The starting design is an antibody Fv that sits across strands and loops of the sulfur carrier protein ThiS from Aeropyrum.

Target sequence: MSVTGGQAIKVRLVPEGGERVIQAERPLKAGELLRMLGMNEEVAVVLRDGKPLLPEDLVSPGETVDVVRVLSGG

Starting design: VH: QVQLQQWGAGLLKPSETLSLTCAVYGGSISNYLWSWIRQPPGKGLEWIGEILDGIATLYNPSLKSRVTMSVDTSKNQFSLKVSSVTAADTAVYFCAREDYRRPGEYVWGKGTTVTVSS VL: QSVLTQPPSASGTPGQRVSISCSGSSSNIGGSNVWWYQQLPGTAPKLLIFENNQRPSGVPDRFSGSKSGTSASLAISGLRSEDEADYYCAAFDISLSASVFGTGTKVTVL

Folding the sequences together gives this model.
Amino acid sequence: MSVTGGQAIKVRLVPEGGERVIQAERPLKAGELLRMLGMNEEVAVVLRDGKPLLPEDLVSPGETVDVVRVLSGG
Amino acid sequence: QVQLQQWGAGLLKPSETLSLTCAVYGGSISNYLWSWIRQPPGKGLEWIGEILDGIATLYNPSLKSRVTMSVDTSKNQFSLKVSSVTAADTAVYFCAREDYRRPGEYVWGKGTTVTVSS
Amino acid sequence: QSVLTQPPSASGTPGQRVSISCSGSSSNIGGSNVWWYQQLPGTAPKLLIFENNQRPSGVPDRFSGSKSGTSASLAISGLRSEDEADYYCAAFDISLSASVFGTGTKVTVL
């Protein structure tokens, strides 16, 4: 297993805009990442390169992903 | 360069359904956020909703019960329906595109004027 | 009932500085980027400011944006007659899960 000094996952927020940096020394499940952002899989989805991830899919330190809000408010 | 062309019925009676279409030229409809935004005469902009095809749909909560947006990828078209219209739905309706990674950077259609008779 | 409130009008003479406020809440401006749009009469809006204070290419540097807490501001320095337009702020509101536009400000050049 390669050891890298990268310790962060970058998140672009959609549609509110902006970027968040999540400190991570290990891969995180997409669901864990959402909860660290104060969200969950009912209201948002993680996209990698435009493709939605399942909550159990892994996001590694050094990646940039998009977090897209999916639930219409009401 | 992407261009948007809009059409739909411009004069409606109360209780009818508004139906508008936005055709996309010079680009794909996939992988972009598509929005409808309206502006009543002499008033401000009102966001109706946005769609990222196959991934997300958000509607303005005040309109959600009456509004449906849809994408037809085979025709490269984006559509709006507003049911049970009243005079309050009289407005210019704009379709708009944005790269979901750069929200708020709209490419706007020219607008479609819709009048609901009293 | 408006989520983002702007003054209905603002005015100045050529060369003056005009500021337009945009008042929101923690659920919108407090947690979202702020956008500003210029709308000339009879046209679709045009992006003026993104990411709170950034200008797209082609927008003069006499337009500037700022954000503090739950409020945002657009400033026009060196006011010119072509700046006569309506100006709208916008943000995403997390509680509504909706984009919201401000009430709009008509700028008049005297």
């Amino acid at each position: 297993m390669s050891v890298t000094g990268g310790q962060a996952i970058k998140v672009r927020l959609v549609p509110e805009g902006g970027e968040r940096v999540i400190q991570a020394e290990r891969p995180l499940k997409a669901g864990e990442l959402l909860r660290m952002l104060g969200m969950n899989e009912e209201v948002a989805v993680v996209l990698r390169d435009g493709k939605p991830l399942l909550p159990e899919d892994l996001v590694s330190p050094g990646e940039t992903v998009d977090v897209v809000r999916v639930l219409s408010g009401g | 360069q992407v261009q948007l062309q809009q059409w739909g019925a411009g004069l409606l009676k109360p209780s009818e359904t508004l139906s508008l279409t936005c055709a996309v030229y010079g680009g794909s409809i996939s992988n972009y956020l598509w929005s409808w935004i309206r502006q009543p005469p002499g008033k401000g902009l009102e966001w109706i909703g946005e769609i990222l095809d196959g991934i997300a749909t958000l509607y303005n909560p005040s309109l959600k019960s009456r509004v449906t947006m849809s994408v037809d990828t085979s025709k490269n078209q984006f559509s709006l329906k507003v049911s049970s219209v009243t005079a309050a739905d009289t407005a210019v309706y704009f379709c708009a595109r944005e790269d979901y990674r750069r929200p708020g950077e709209y490419v706007w259609g020219k607008g479609t004027t819709v009048t609901v008779s009293s | 009932q408006s989520v983002l409130t702007q003054p209905p009008s603002a005015s100045g003479t050529p060369g003056q500085r005009v500021s337009i406020s945009c008042s929101g809440s923690s659920s919108n401006i407090g947690g979202s980027n702020v956008w500003w749009y210029q709308q000339l009469p009879g046209t679709a809006p045009k992006l003026l400011i993104f990411e709170n204070n950034q200008r797209p290419s082609g927008v003069p540097d006499r337009f500037s944006g700022s954000k503090s807490g739950t409020s945002a501001s657009l400033a026009i320095s060196g006011l010119r007659s072509e700046d006569e337009a309506d100006y709208y702020c916008a943000a995403f509101d997390i509680s509504l899960s909706a984009s919201v536009f401000g009430t709009g400000t008509k700028v008049t050049v005297l």

Binder residues are always labelled heavy or light, and numbering is sequential along each chain. Heavy CDR-H2 rests on the target's hydrophobic Pro15, Leu47, Val70 and Leu71, while CDR-H3 reaches target Arg12, Val14 and Asp66. The light chain covers the target's Pro15 to Gly17 stretch and Arg69. All structures and binding outcomes here are predictions, with no affinity measurements behind them. Each round modifies the working design, meaning the best one so far.

## Round 1: heavy 52 and 101

The replacements are heavy leucine 52 to phenylalanine and heavy arginine 101 to asparagine. The leucine grazes target Leu47 and Val68, and the arginine lies against target Arg12.

Predicted binding is reduced, so neither stays. The phenylalanine settles on target Leu47, but the asparagine hardly reaches target Arg12, and heavy Glu50 loses target Pro15. Either replacement could be responsible.

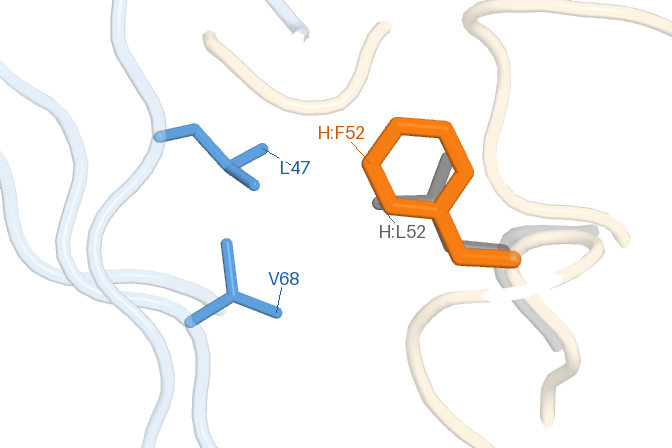
Heavy leucine 52 to phenylalanine, with the old side chain gray, the new one orange, and target Leu47 and Val68 blue. The close-ups each come from a single predicted structure, whose polar contacts are dashed; the text counts only contacts that most of the models share.

## Round 2: light 33

Next is light asparagine 33 to histidine. The asparagine touches target Gly17 and makes a backbone-to-backbone hydrogen bond with target Glu16.

Predicted binding is essentially unchanged, and asparagine stays. Histidine preserves both interactions, and also touches target Gly18 and hydrogen-bonds to its backbone. Extra contacts need not bring a benefit.

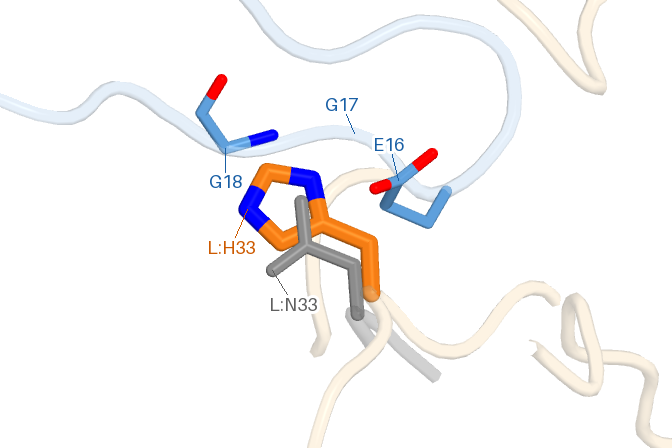
Light asparagine 33 to histidine beside target Glu16, Gly17 and Gly18.

## Round 3: heavy 59 and 100

This round pairs heavy tyrosine 59 to phenylalanine with heavy tyrosine 100 to arginine. The first tyrosine's backbone hydrogen-bonds to target Ser72, and the second contacts target Val14, Leu47 and Asp66.

With predicted binding about unchanged, the working design stands. The pose differs, however: the phenylalanine has no steady contact, while the arginine meets target Leu54 and forms a salt bridge with target Asp57. The tie therefore says little about the original site.

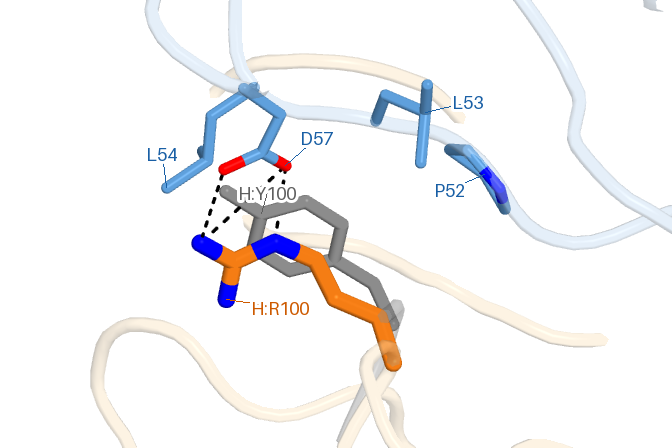
Heavy tyrosine 100 to arginine near target Leu54 and Asp57, with the old binder overlaid on the new pose.

## Round 4: light 94

The replacement is light isoleucine 94 to proline, in CDR-L3, where isoleucine leans on target Arg69.

It is predicted to destabilize the complex and is dropped. Proline keeps that contact and heavy Pro103 gains target Val14, so contacts don't explain the loss. Proline's constrained backbone may suit this loop poorly.

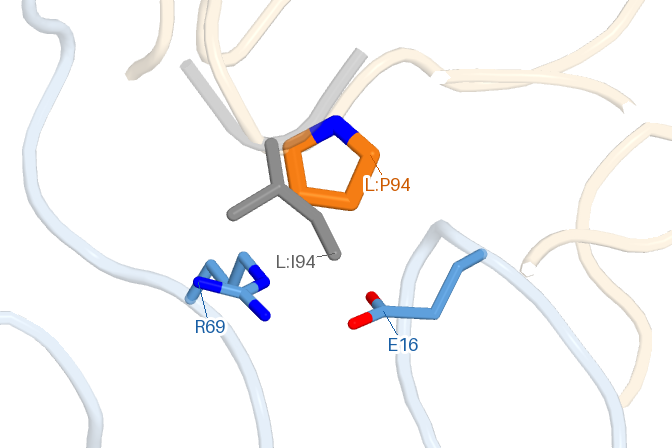
Light isoleucine 94 to proline with target Glu16 and Arg69.

## Round 5: heavy 100

Changing heavy tyrosine 100 to phenylalanine removes the hydroxyl from a ring touching target Val14, Leu47 and Asp66.

Predicted binding is reduced, so tyrosine remains. Phenylalanine holds those contacts and adds target Gly50, while heavy Leu52 closes on target Val68. A polar tip may be preferable beside the target's charged Asp66.

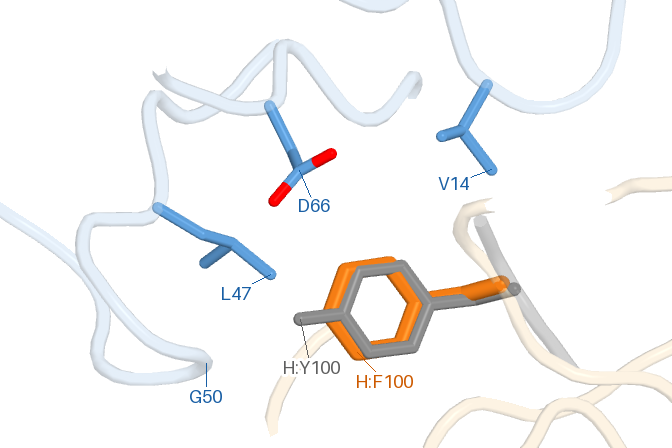
Heavy tyrosine 100 to phenylalanine among target Val14, Leu47, Gly50 and Asp66.

## Round 6: heavy 101 and light 31

Heavy arginine 101 to glutamate comes with light glycine 31 to aspartate. The arginine contacts target Arg12, and the CDR-L1 glycine brushes target Glu16 and Arg20.

Predicted binding is sharply reduced, and both are discarded. No reliable pose emerges. The new carboxylates might repel target Asp66 and Glu16, but their effects can't be separated.

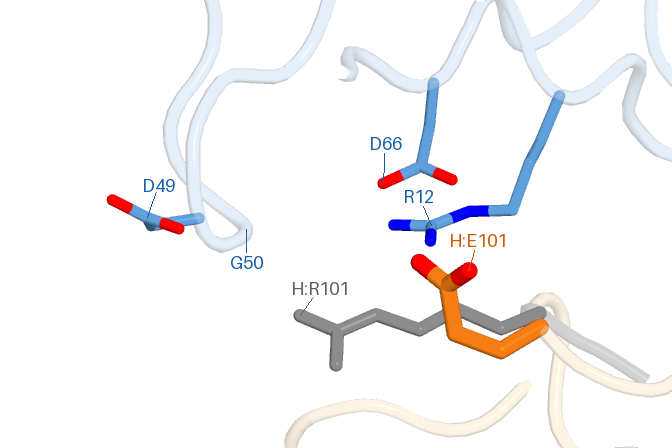
Heavy arginine 101 to glutamate, overlaid on the earlier pose near target Arg12, Asp49 and Asp66.

## Round 7: heavy 55 and light 97

The pair is heavy isoleucine 55 to leucine and light serine 97 to tyrosine. The isoleucine rests on target Leu47, and the serine skims the target's tail from Leu71 to Gly73.

Together they are predicted to destabilize the complex strongly, so neither is kept. The binder repositions, putting leucine on target Val45 and Leu54, and tyrosine on target Val14, Leu47 and Val68. Possibly the original arrangement can't accommodate the new shapes.

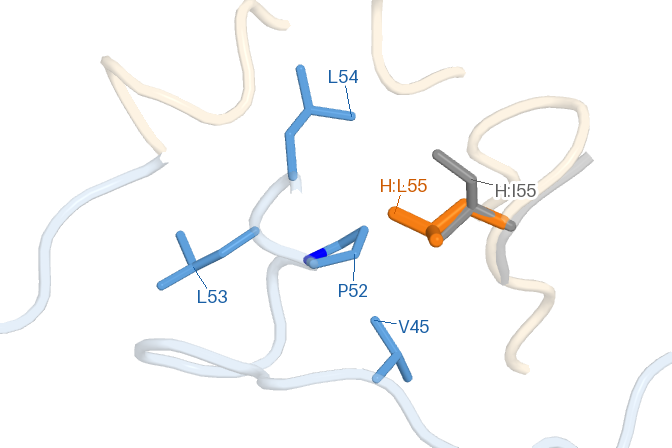
Heavy isoleucine 55 to leucine near target Val45 and Leu54, with the old binder overlaid on the new pose.

## Round 8: light 92

Light phenylalanine 92 to arginine replaces a CDR-L3 ring lying against target Pro15, Glu16 and Arg69.

Predicted binding is greatly reduced, and phenylalanine stays. The variant can't be placed confidently. The ring probably supplies important packing against target Pro15, and arginine would also bring positive charge toward target Arg69.

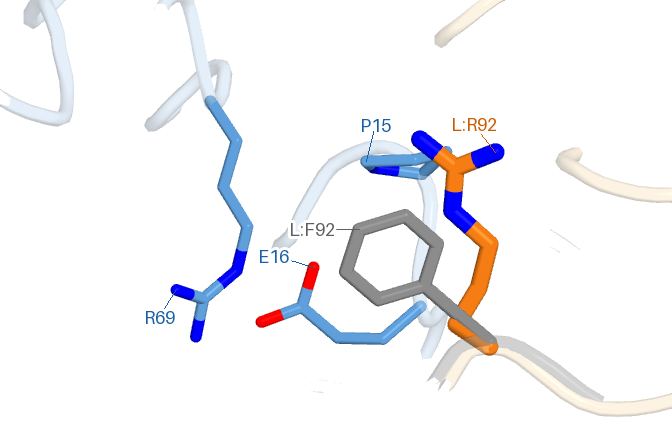
Light phenylalanine 92 to arginine, overlaid on the earlier pose with target Pro15, Glu16 and Arg69.

## Round 9: heavy 55 and 101

Here heavy isoleucine 55 to lysine joins heavy arginine 101 to tyrosine. The old residues touch target Leu47 and Arg12, respectively.

The pair is predicted to destabilize the complex severely and is set aside. No dependable pose results. Burying lysine's charge against a hydrophobic strand could be costly, though the tyrosine may also contribute.

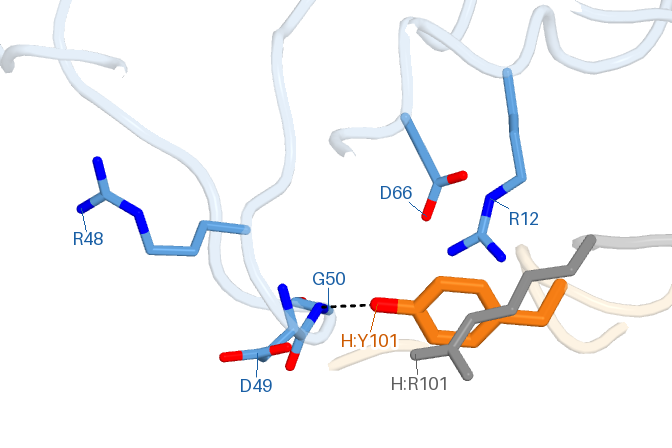
Heavy arginine 101 to tyrosine with target Arg12, Asp49 and Asp66.

## Round 10: heavy 52 and light 31

The replacements are heavy leucine 52 to lysine and light glycine 31 to tyrosine. Both old residues make glancing contacts, leucine with target Leu47 and Val68, glycine with target Glu16 and Arg20.

Predicted binding is much reduced, leaving the working design as it is. The pose is uncertain, but charge near hydrophobic residues and bulk in place of glycine are both plausible causes.

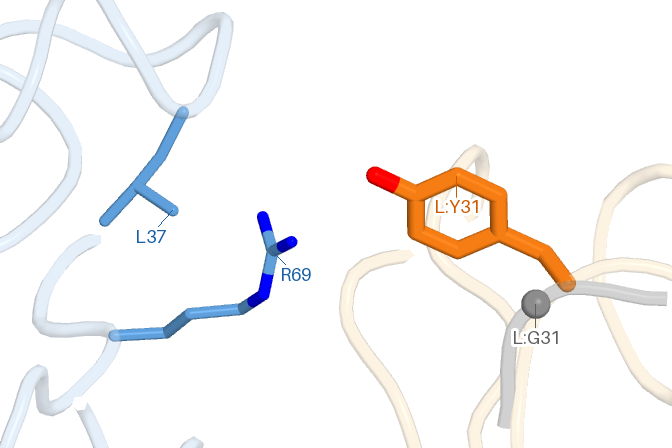
Light glycine 31 to tyrosine, overlaid on the earlier pose with target Leu37 and Arg69.

## Round 11: heavy 50 and 56

In CDR-H2, heavy glutamate 50 to aspartate accompanies heavy alanine 56 to serine. The glutamate contacts target Pro15, and the alanine target Val70.

Predicted binding is improved, and both enter the working design. Aspartate largely withdraws from target Pro15, while serine keeps target Val70 and hydrogen-bonds to the backbone of target Arg69. Heavy Leu52 and Ile55 gain packing on target Val68, the latter also on target Pro52, although heavy Tyr100 loses target Leu47 and heavy Pro103 loses target Pro15. The new bond and closer CDR-H2 fit may outweigh those losses, but neither replacement is tested alone.

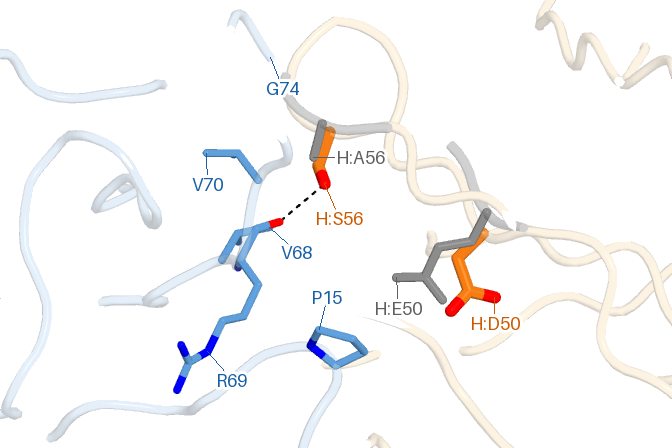
Heavy alanine 56 to serine and glutamate 50 to aspartate with target Pro15, Arg69 and Val70.

## Round 12: heavy 58 and light 92

This round combines heavy leucine 58 to tyrosine with light phenylalanine 92 to serine. The leucine now touches target Pro15 and Val70, and the phenylalanine target Pro15, Glu16 and Arg69.

Predicted binding is steeply reduced, so neither carries forward. There is no trustworthy pose. Losing the light-chain ring is a likely cause, given round 8, though the bulkier tyrosine could add crowding.

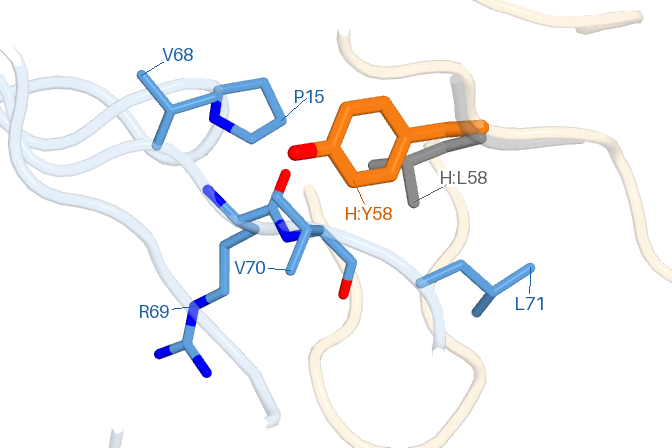
Heavy leucine 58 to tyrosine, overlaid on the earlier pose near target Pro15, Val70 and Leu71.

## Round 13: heavy 98

Heavy glutamate 98 to tyrosine alters a CDR-H3 residue with no consistent target contact.

It is predicted to stabilize the complex and is kept. Tyrosine makes no steady contact either, suggesting an indirect effect on loop arrangement. Heavy Leu33 gains target Pro15, light Glu51 gains packing on target Gly18, and heavy Leu58 loses target Val70. Light Asn33 trades its backbone pairing with target Glu16 and its packing on target Gly17 for a hydrogen bond to that glycine's backbone.

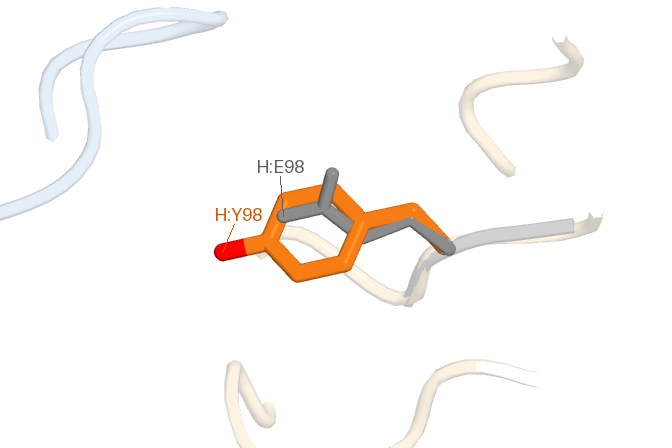
Heavy glutamate 98 to tyrosine, with no target residue close enough to draw.

## Round 14: light 51

The replacement is light glutamate 51 to asparagine, in CDR-L2. Glutamate lies along target Gly17 and Gly18 and hydrogen-bonds to the latter's backbone.

Predicted binding is reduced, and glutamate is retained. Asparagine keeps the bond but loses the packing, perhaps because it is shorter. Heavy Leu33 also loses target Pro15, and light Asn33 reverts to its earlier contacts.

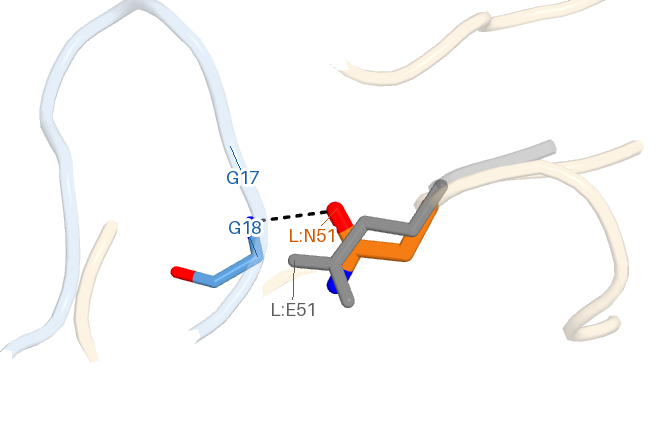
Light glutamate 51 to asparagine beside target Gly17 and Gly18.

## Round 15: heavy 34 and light 33

Heavy tryptophan 34 to leucine is paired with light asparagine 33 to proline. The CDR-H1 tryptophan has no steady target contact, while the asparagine hydrogen-bonds to the backbone of target Glu16 and Gly17.

Predicted binding is improved, and both are adopted. Leucine likewise lacks a steady contact, proline rests on target Glu16 and Gly17, and light Trp35 gains a bond to the backbone of target Glu16. Light Glu51 loses its bond to target Gly18, and light Ile94 leaves target Arg69. Proline may stiffen CDR-L1 usefully, but the leucine could equally help indirectly.

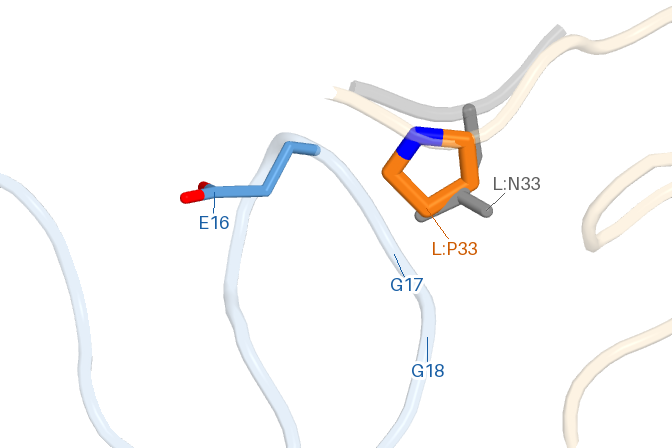
Light asparagine 33 to proline against target Glu16, Gly17 and Gly18.

## What ThiS wants from a binder

The round 15 design is the best overall, with predicted binding greatly improved over the start. It carries heavy Leu34, Asp50, Ser56 and Tyr98, plus light Pro33.

Final design: VH: QVQLQQWGAGLLKPSETLSLTCAVYGGSISNYLLSWIRQPPGKGLEWIGDILDGISTLYNPSLKSRVTMSVDTSKNQFSLKVSSVTAADTAVYFCARYDYRRPGEYVWGKGTTVTVSS VL: QSVLTQPPSASGTPGQRVSISCSGSSSNIGGSPVWWYQQLPGTAPKLLIFENNQRPSGVPDRFSGSKSGTSASLAISGLRSEDEADYYCAAFDISLSASVFGTGTKVTVL

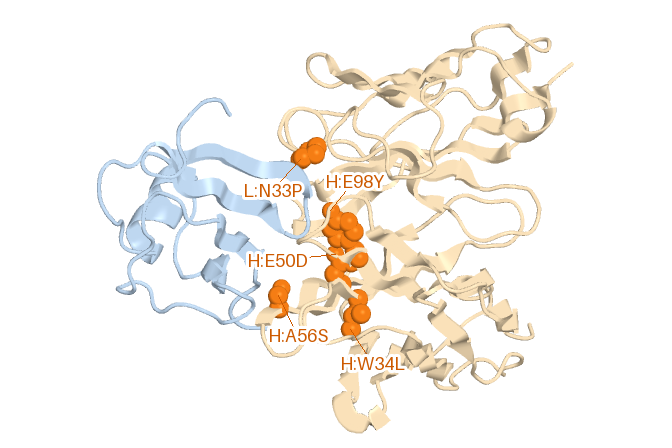
The final complex, with the target pale blue, the binder pale orange, and side chains differing from the start as orange spheres.

The predictions favor nonpolar cover for target Pro15, supplied by heavy Leu33, heavy Leu58 and the ring of light Phe92. Aliphatic heavy Leu52 and Ile55 suit the patch around target Leu47 and Val68. Heavy position 100 prefers tyrosine to phenylalanine beside target Val14 and Asp66.

The target's exposed backbone takes hydrogen bonds from heavy Ser56 at Arg69, light Trp35 at Glu16, and heavy Arg101 at Asp49. That binder arginine sits near the like charge of target Arg12, yet every pair replacing it fares worse. Along target Glu16 to Gly18, the predictions favor glutamate over asparagine at light 51, and light Pro33 together with heavy Leu34. They also favor heavy Tyr98, away from the contact surface.

They argue against removing the light Phe92 ring or placing proline at light 94. Less certainly, because these come only in pairs, they disfavor lysine at heavy 52 or 55, and aspartate or tyrosine in place of light Gly31.